# Fitting a minibinder to an HxlR-type helix-turn-helix protein

A methionine sits in a loop between strands of the target, a bacterial HTH hxlR-type domain-containing protein. With a neighboring proline and valine, it forms a nonpolar patch in a site that also offers arginines, a lysine and asparagines. The binder is a helical miniprotein of 68 residues.

Target sequence: MVSCPTKCPCMEYCPLGSALKIIGGKWKLPILCALHQDGTTRYNTLKRKIAGITNTMLVSSLKELEEDGLIVRRQYMEMPVRVEYTLTDVCDDLMPILKQLAQWGVKVHTKES

Starting binder: SRIKKLIEQAAKAIKEGDEAKAYRLLYTAFEYIENGEDDDDEDDEDYDELYEKALQVYKAFKKKFLNQ

Co-folded model of the target and the binder:
Amino acid sequence: MVSCPTKCPCMEYCPLGSALKIIGGKWKLPILCALHQDGTTRYNTLKRKIAGITNTMLVSSLKELEEDGLIVRRQYMEMPVRVEYTLTDVCDDLMPILKQLAQWGVKVHTKES
Amino acid sequence: SRIKKLIEQAAKAIKEGDEAKAYRLLYTAFEYIENGEDDDDEDDEDYDELYEKALQVYKAFKKKFLNQ
């Protein structure tokens, strides 16, 4: 139940603010985009793709994304051990929204007129 | 690094003929690499290079203990 369903701003709480808590910060969006582009991806591949991220930042960001249900972590108990990360279907509607937001961001940065 | 020490200890265990110890150490090394496990926050170690070193040691393990 939503006490303020489609109004923005919402006096009781803001669904947009809640969404930004889930996807906010420096590293979560780059991680989501990398997984969207490449599909299921291993840890070292993600680290290489995201410039400047440290192991600490990547591990903590992945943990938060998993806790919020945006990714799933799968460890295969085989030798050698394999760990993979995959977007959940929660992201199916999110990624087109993020693409439009990125396009808006480009327009704002390149606006000279 | 902790991962490098695990790989070195696994190689030593192989030379000593301790199959169970070598397997455990290799498994732990691969697990740490694949989960980004690190007890040093500044560590920018190349986990791809460590993974390849662990694979080389695992290849020796298979040759010695599994006839592969």

None of these binders has been made or assayed, so every structure and binding effect is a prediction. Each candidate adds substitutions to the incumbent, the best design so far, and is compared with it. Substitutions always refer to the binder.

## E31→H and D43→S

Binder E31, in helix 2, hydrogen-bonds to target Q75 and rests against V81, while loop residue D43 bonds through its backbone to target N55. What happens with histidine and serine in their places?

The candidate ranks lower. H31 only grazes Q75 and V81, and S43 makes no lasting contact. Either lost hydrogen bond could be responsible.

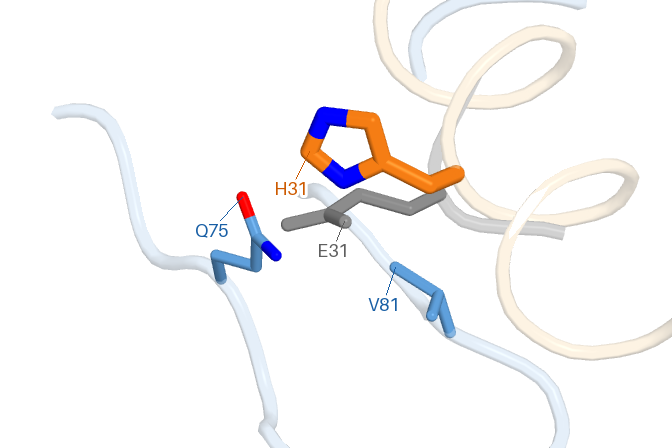
E31→H beside target Q75 and V81, with the old side chain gray, the new one orange and target residues blue. These views use one predicted model apiece and draw its polar contacts as dashes; the description keeps to bonds found in a majority of the models.

## D48→Q

In helix 3, binder D48 forms a salt bridge with target R48. How does a neutral amide compare?

Predicted binding is about the same, and the incumbent stays. Q48 merely brushes target N44 and R48. However, binder D46 takes up a salt bridge with R48 and the binder's E45 backbone bonds to target N55, which may offset the loss.

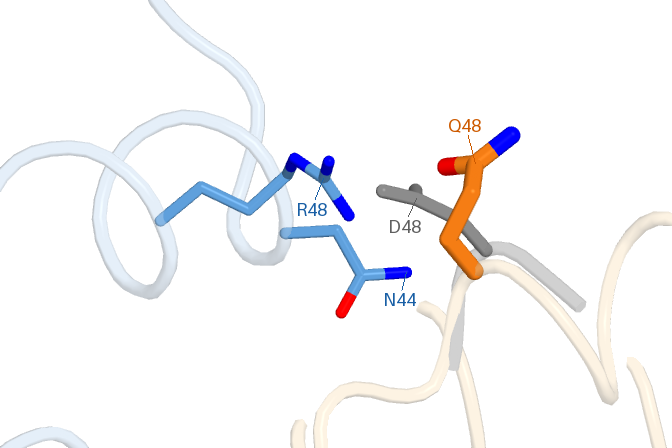
D48→Q with target N44 and R48.

## F30→I and E34→V

Both positions lie in helix 2. F30 covers target M79, P80 and V81. E34 pairs with target R42, lies along V81, R82 and V83, and hydrogen-bonds to the V83 backbone. What do two branched aliphatic residues do here?

They are expected to reduce affinity sharply. The binder cannot be placed reliably, so no new contacts can be read. Giving up a broad ring and a charged anchor together probably removes too much.

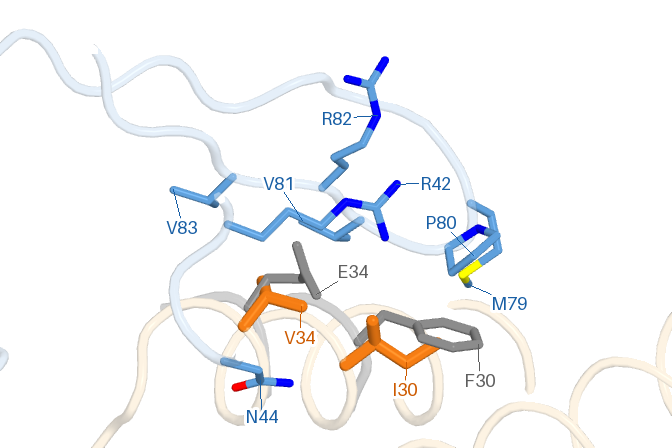
F30→I and E34→V with target R42, M79, P80, V81, R82 and V83.

## E31→I and I33→V

Binder E31 engages target Q75 and V81, whereas I33, in the same helix, only skims Y43 and N44. How do isoleucine and valine fare?

Predicted binding is weaker. I31 keeps the V81 contact but cannot hydrogen-bond to Q75, and V33 remains peripheral. Binder Y27 gains contact with target M77, evidently without making up the difference. The missing bond is a plausible cause, though it is not isolated.

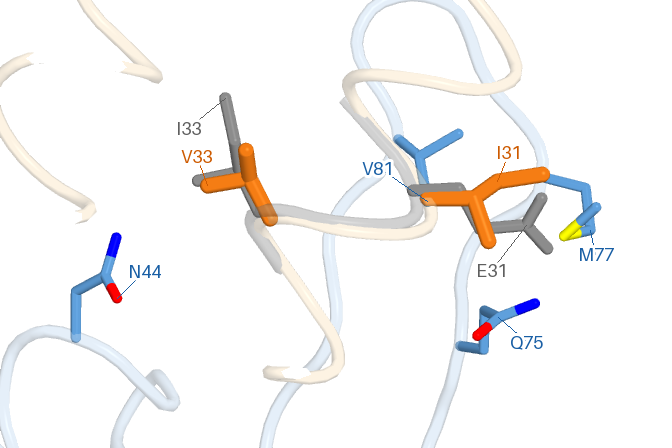
E31→I and I33→V near target N44, Q75, M77 and V81.

## E31→R and Y51→F

Here the binder's partner for target Q75 and V81 reverses charge, and Y51, in helix 3 at the fringe of target R42 and P80, loses its hydroxyl. What follows?

This candidate ranks far lower, with no dependable bound arrangement. An arginine might be repelled by target R73 and R82, but the change at 51 could also contribute.

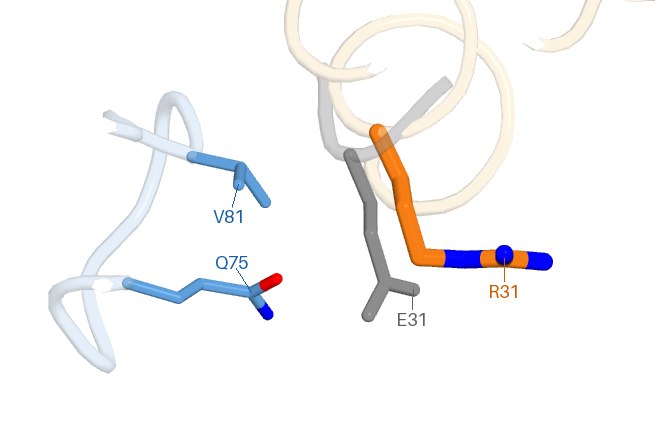
E31→R with target Q75 and V81.

## Y58→I

Binder Y58 reaches from helix 3 to target M79. Can isoleucine do the same job?

Predicted binding is much weaker, and the model no longer settles on a docked position. As the only substitution, this one accounts for the drop. Methionine sits well against aromatic faces, and a shorter, branched side chain probably cannot supply that surface.

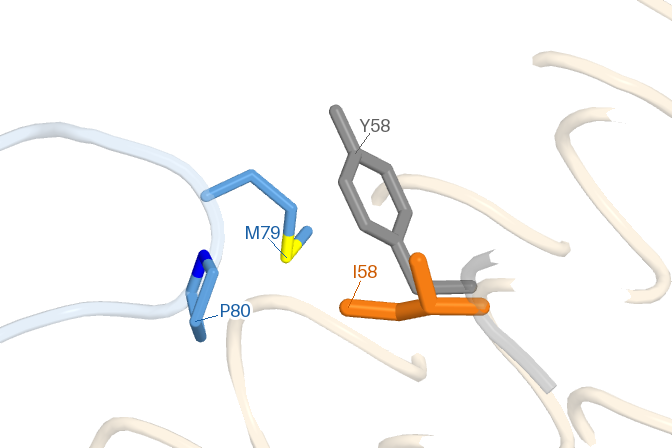
Y58→I with target M79 and P80.

## Y23→W and Y51→S

Y23, in helix 2 of the binder, also leans on target M79, while Y51 lightly touches R42 and P80. What comes of enlarging one and shrinking the other?

The pair is expected to reduce affinity. W23 still meets M79, but S51 has no persistent partner, and binder N35 loses its hydrogen bond to target Q75. Y51 may support the fit more than its sparse contacts suggest, or tryptophan may shift the helix.

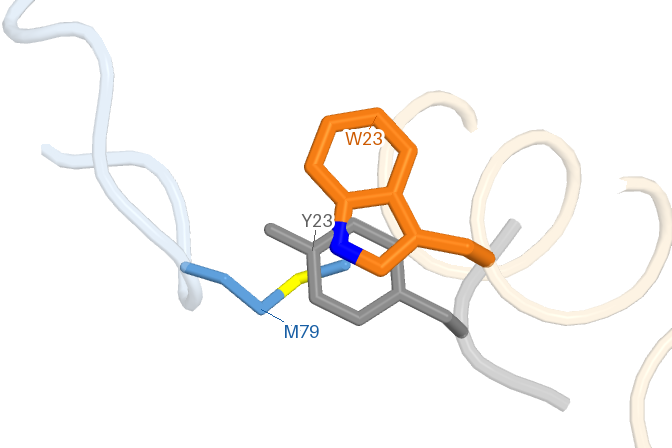
Y23→W against target M79.

## E34→V and Y51→Q

Binder E34 ties together target R42 and the stretch from V81 to V83, and Y51 lies at the edge of R42 and P80. With F30 left in place, how do valine and glutamine compare?

The design ranks lower. V34 still touches V81 and V83, but has neither the salt bridge nor the backbone hydrogen bond. Q51 only brushes target N44, and binder N35 again lets go of Q75. Nonpolar contact seems a poor substitute for the carboxylate, though position 51 may share the cost.

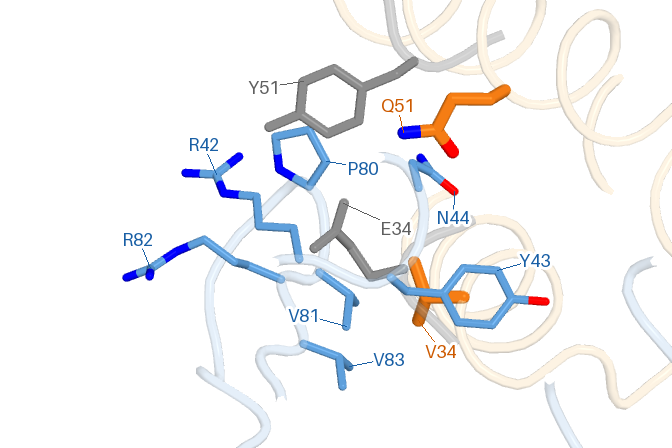
E34→V and Y51→Q with target R42, N44, P80, V81, R82 and V83.

## Y47→D and Y51→R

In helix 3, binder Y47 rests on target N44, and Y51 skirts R42 and P80. What if both rings give way to charges?

Predicted binding is weaker. D47 gains a salt bridge with target K47 and a hydrogen bond to N55, but R51 brings positive charge close to R42, and the bond from binder N35 to target Q75 disappears. Repulsion and lost aromatic surface may outweigh the new polar contacts.

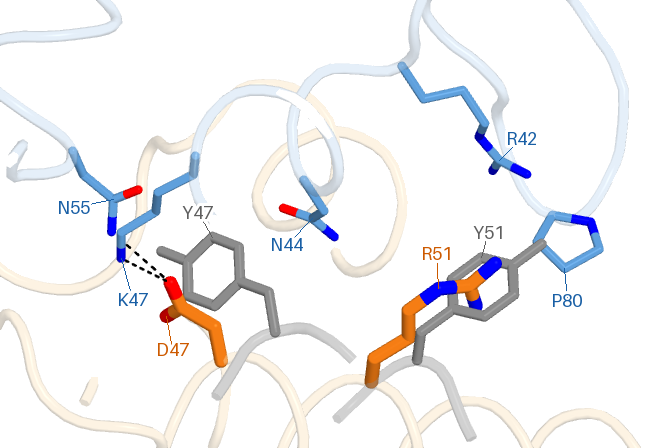
Y47→D and Y51→R with target R42, N44, K47, N55 and P80.

## L26→M and F30→L

Binder L26, in helix 2, makes glancing contact with target M79, and F30 spans M79, P80 and V81. How does the patch take to methionine and leucine?

A large reduction in affinity is expected, and the bound geometry becomes uncertain. Both candidates lacking F30 behave this way, which suggests that its flat ring matters, although each carries another substitution.

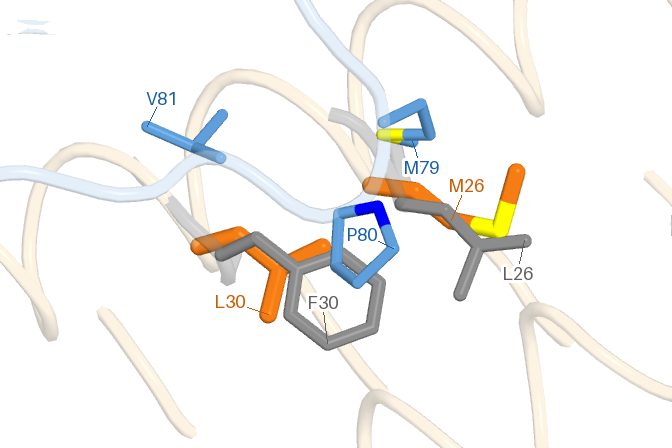
L26→M and F30→L with target M79, P80 and V81.

## D38→Q and D48→E

D38, in the binder's loop, just reaches target N55, and D48 pairs with target R48. What is the effect of lengthening both and neutralizing the first?

Predicted binding is stronger, and this candidate becomes the incumbent. E48 keeps the salt bridge and also lies against target N44. Q38 only grazes target N55 and T56, while the binder's E45 backbone bonds to N55. Added reach with the charge retained may explain the gain, but Q38 could contribute.

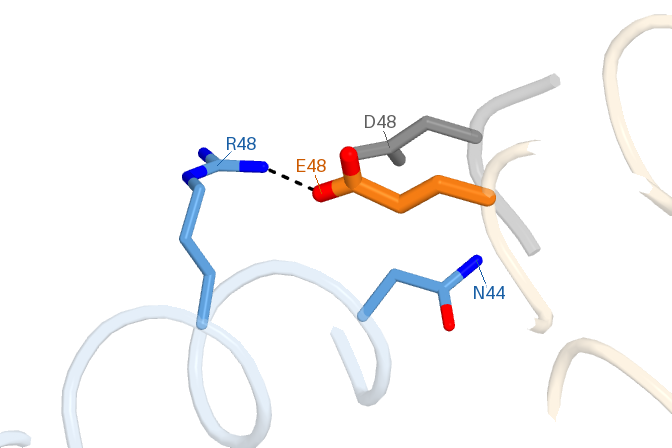
D48→E with target N44 and R48.

## E31→H and G36→A

Binder E31 still meets target Q75 and V81, and loop residue G36 sits at the margin of Y43 and V59. How does histidine fare when paired with alanine?

The ranking is essentially unchanged, so the incumbent stands. This time H31 hydrogen-bonds to Q75, and A36 nestles against Y43, but binder N35 loses its own bond to Q75. Gains and losses may cancel.

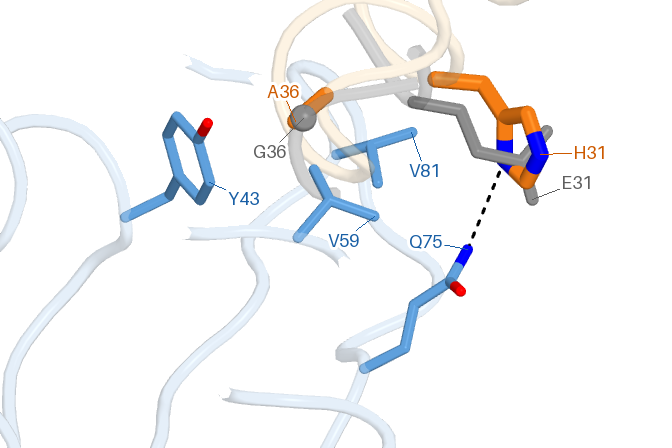
E31→H and G36→A with target Y43, V59, Q75 and V81.

## Y27→F

Binder Y27, in helix 2, lies on target M79 and V81. What does removing its hydroxyl do?

It is expected to enhance affinity, and F27 joins Q38 and E48 in the new incumbent. The ring now contacts target M77 as well as M79 and V81, and binder Q38 bonds to the target's N55 backbone. A wholly nonpolar ring probably suits these greasy neighbors better than one whose hydroxyl needs water or a partner.

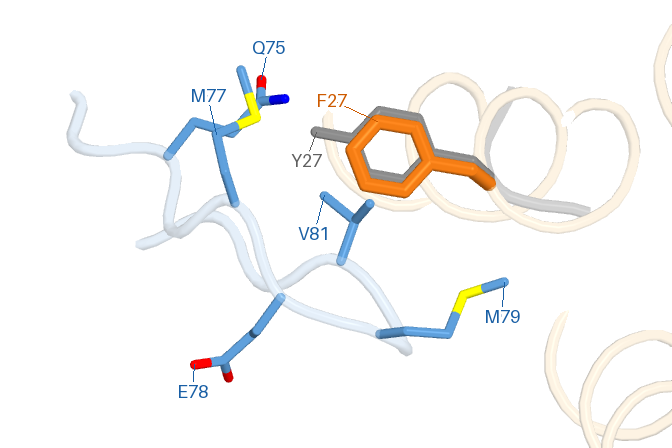
Y27→F among target Q75, M77, E78, M79 and V81.

## D44→E and Y47→F

In the incumbent, loop residue D44 pairs with target K47, touches T54, and hydrogen-bonds to the backbone and side chain of N55. Binder Y47 now also rests on N55. What follows from a longer acid and a ring without its hydroxyl?

The candidate ranks higher, and both substitutions are carried forward. E44 preserves those interactions and fits more closely against N55, while F47 adds target Y43. Binder Q38 shifts its bond to the N55 side chain and gives up one to T56. Snugger packing is a likely reason, though the credit cannot be divided.

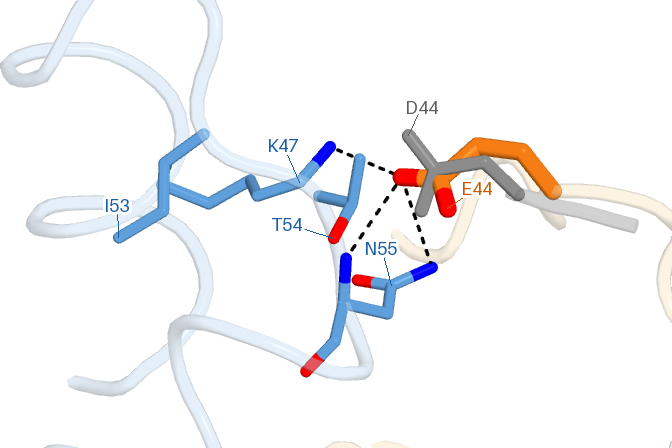
D44→E with target K47, I53, T54 and N55.

## E31→Y and K53→E

Binder E31 bonds to target Q75 and lies against Q75 and V81, while K53, in helix 3, has no regular target partner. What do a ring at 31 and a charge reversal at 53 bring?

No clear change in affinity is expected, and neither is kept. Y31 trades the hydrogen bond for contact across target Q75, M77 and V81, and E53 stays unengaged. Broader packing may compensate for the bond.

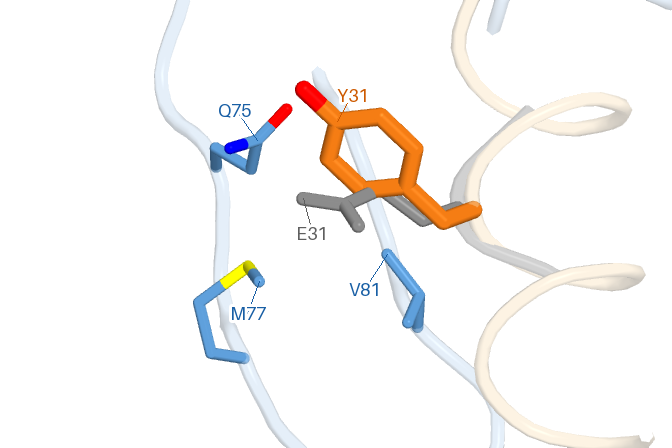
E31→Y with target Q75, M77 and V81.

## I33→F and E44→Q

Binder I33 skims target Y43 and N44, and E44 holds K47, T54 and N55. What happens when the first grows and the second loses its charge?

Predicted binding is far weaker. F33 remains marginal, and Q44 only brushes K47. Binder D40 finds the backbone of target N55 and T56, but binder N35, E45 and F47 lose contacts with Q75, N55 and Y43, respectively. Removing the carboxylate probably loosens the loop, and the bulk of F33 may add to the disruption.

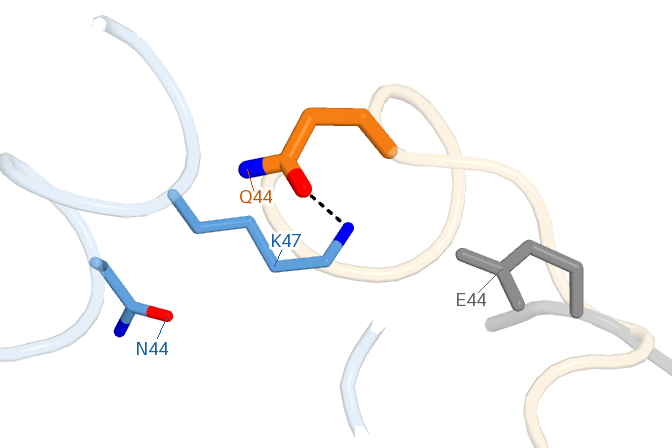
E44→Q with target N44 and K47, the old binder superimposed on the new pose.

## Y23→F and E44→K

Binder Y23 contacts target M79, and E44 is linked to K47, T54 and N55. How do phenylalanine and lysine compare?

This design ranks lower. F23 stays on M79, joined by binder L26 and F27, and binder D43 meets target T54. K44, however, makes no sustained contact. As with glutamine, the missing negative charge is the likely cause, though again a second substitution is present.

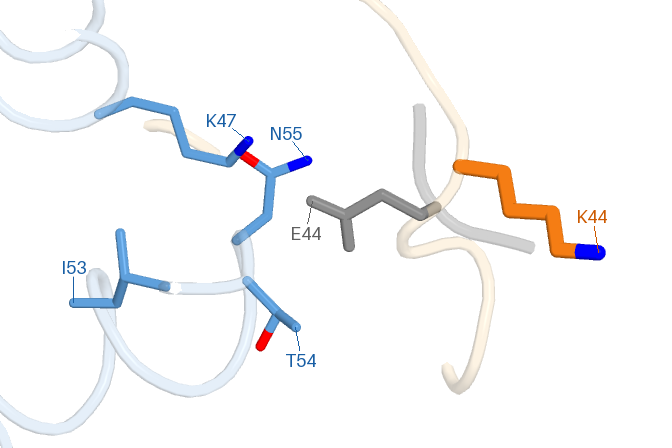
E44→K with target K47, I53, T54 and N55.

## What this target wants from a binder

The best design carries Y27→F, D38→Q, D44→E, Y47→F and D48→E. It ranks far higher than the start, and its interface is predicted with confidence.

Final binder: SRIKKLIEQAAKAIKEGDEAKAYRLLFTAFEYIENGEQDDDEDEEDFEELYEKALQVYKAFKKKFLNQ

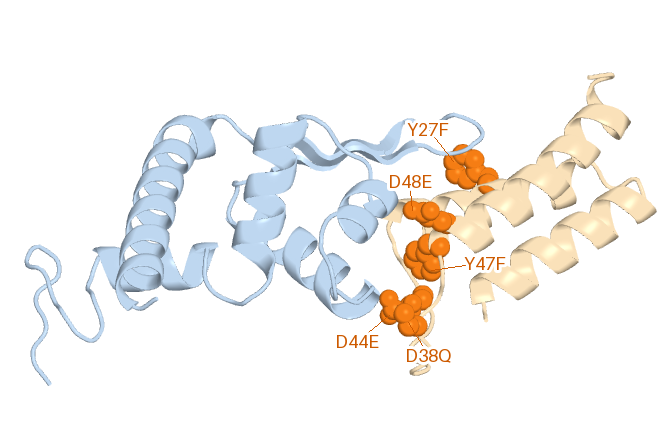
The final complex, with the target pale blue, the binder pale orange and side chains that differ from the start shown as orange spheres.

The predictions favor aromatic rings around target M77, M79, P80 and V81, supplied by binder Y23, F27, F30 and Y58. The evidence is most direct for phenylalanine over tyrosine at 27 and tyrosine over isoleucine at 58.

They also favor acids facing the target's positive charges: binder E34 at R42, E44 at K47 and E48 at R48, although a neutral residue at 48 is tolerated when a neighbor takes over. Binder N35 supplies hydrogen bonds to target R73 and Q75, while Q38, E44 and F47 gather around target N55. Position 31 appears to accept either a hydrogen bond to Q75 or broad aromatic contact.

The predictions argue against aliphatic residues at binder positions 30 and 58, removing the carboxylate at 34 or 44, and placing positive charge at 31, 44 or 51. They also suggest keeping Y51, since every candidate that replaces it ranks lower. Apart from position 58, these cautions rest on paired substitutions and are correspondingly less certain.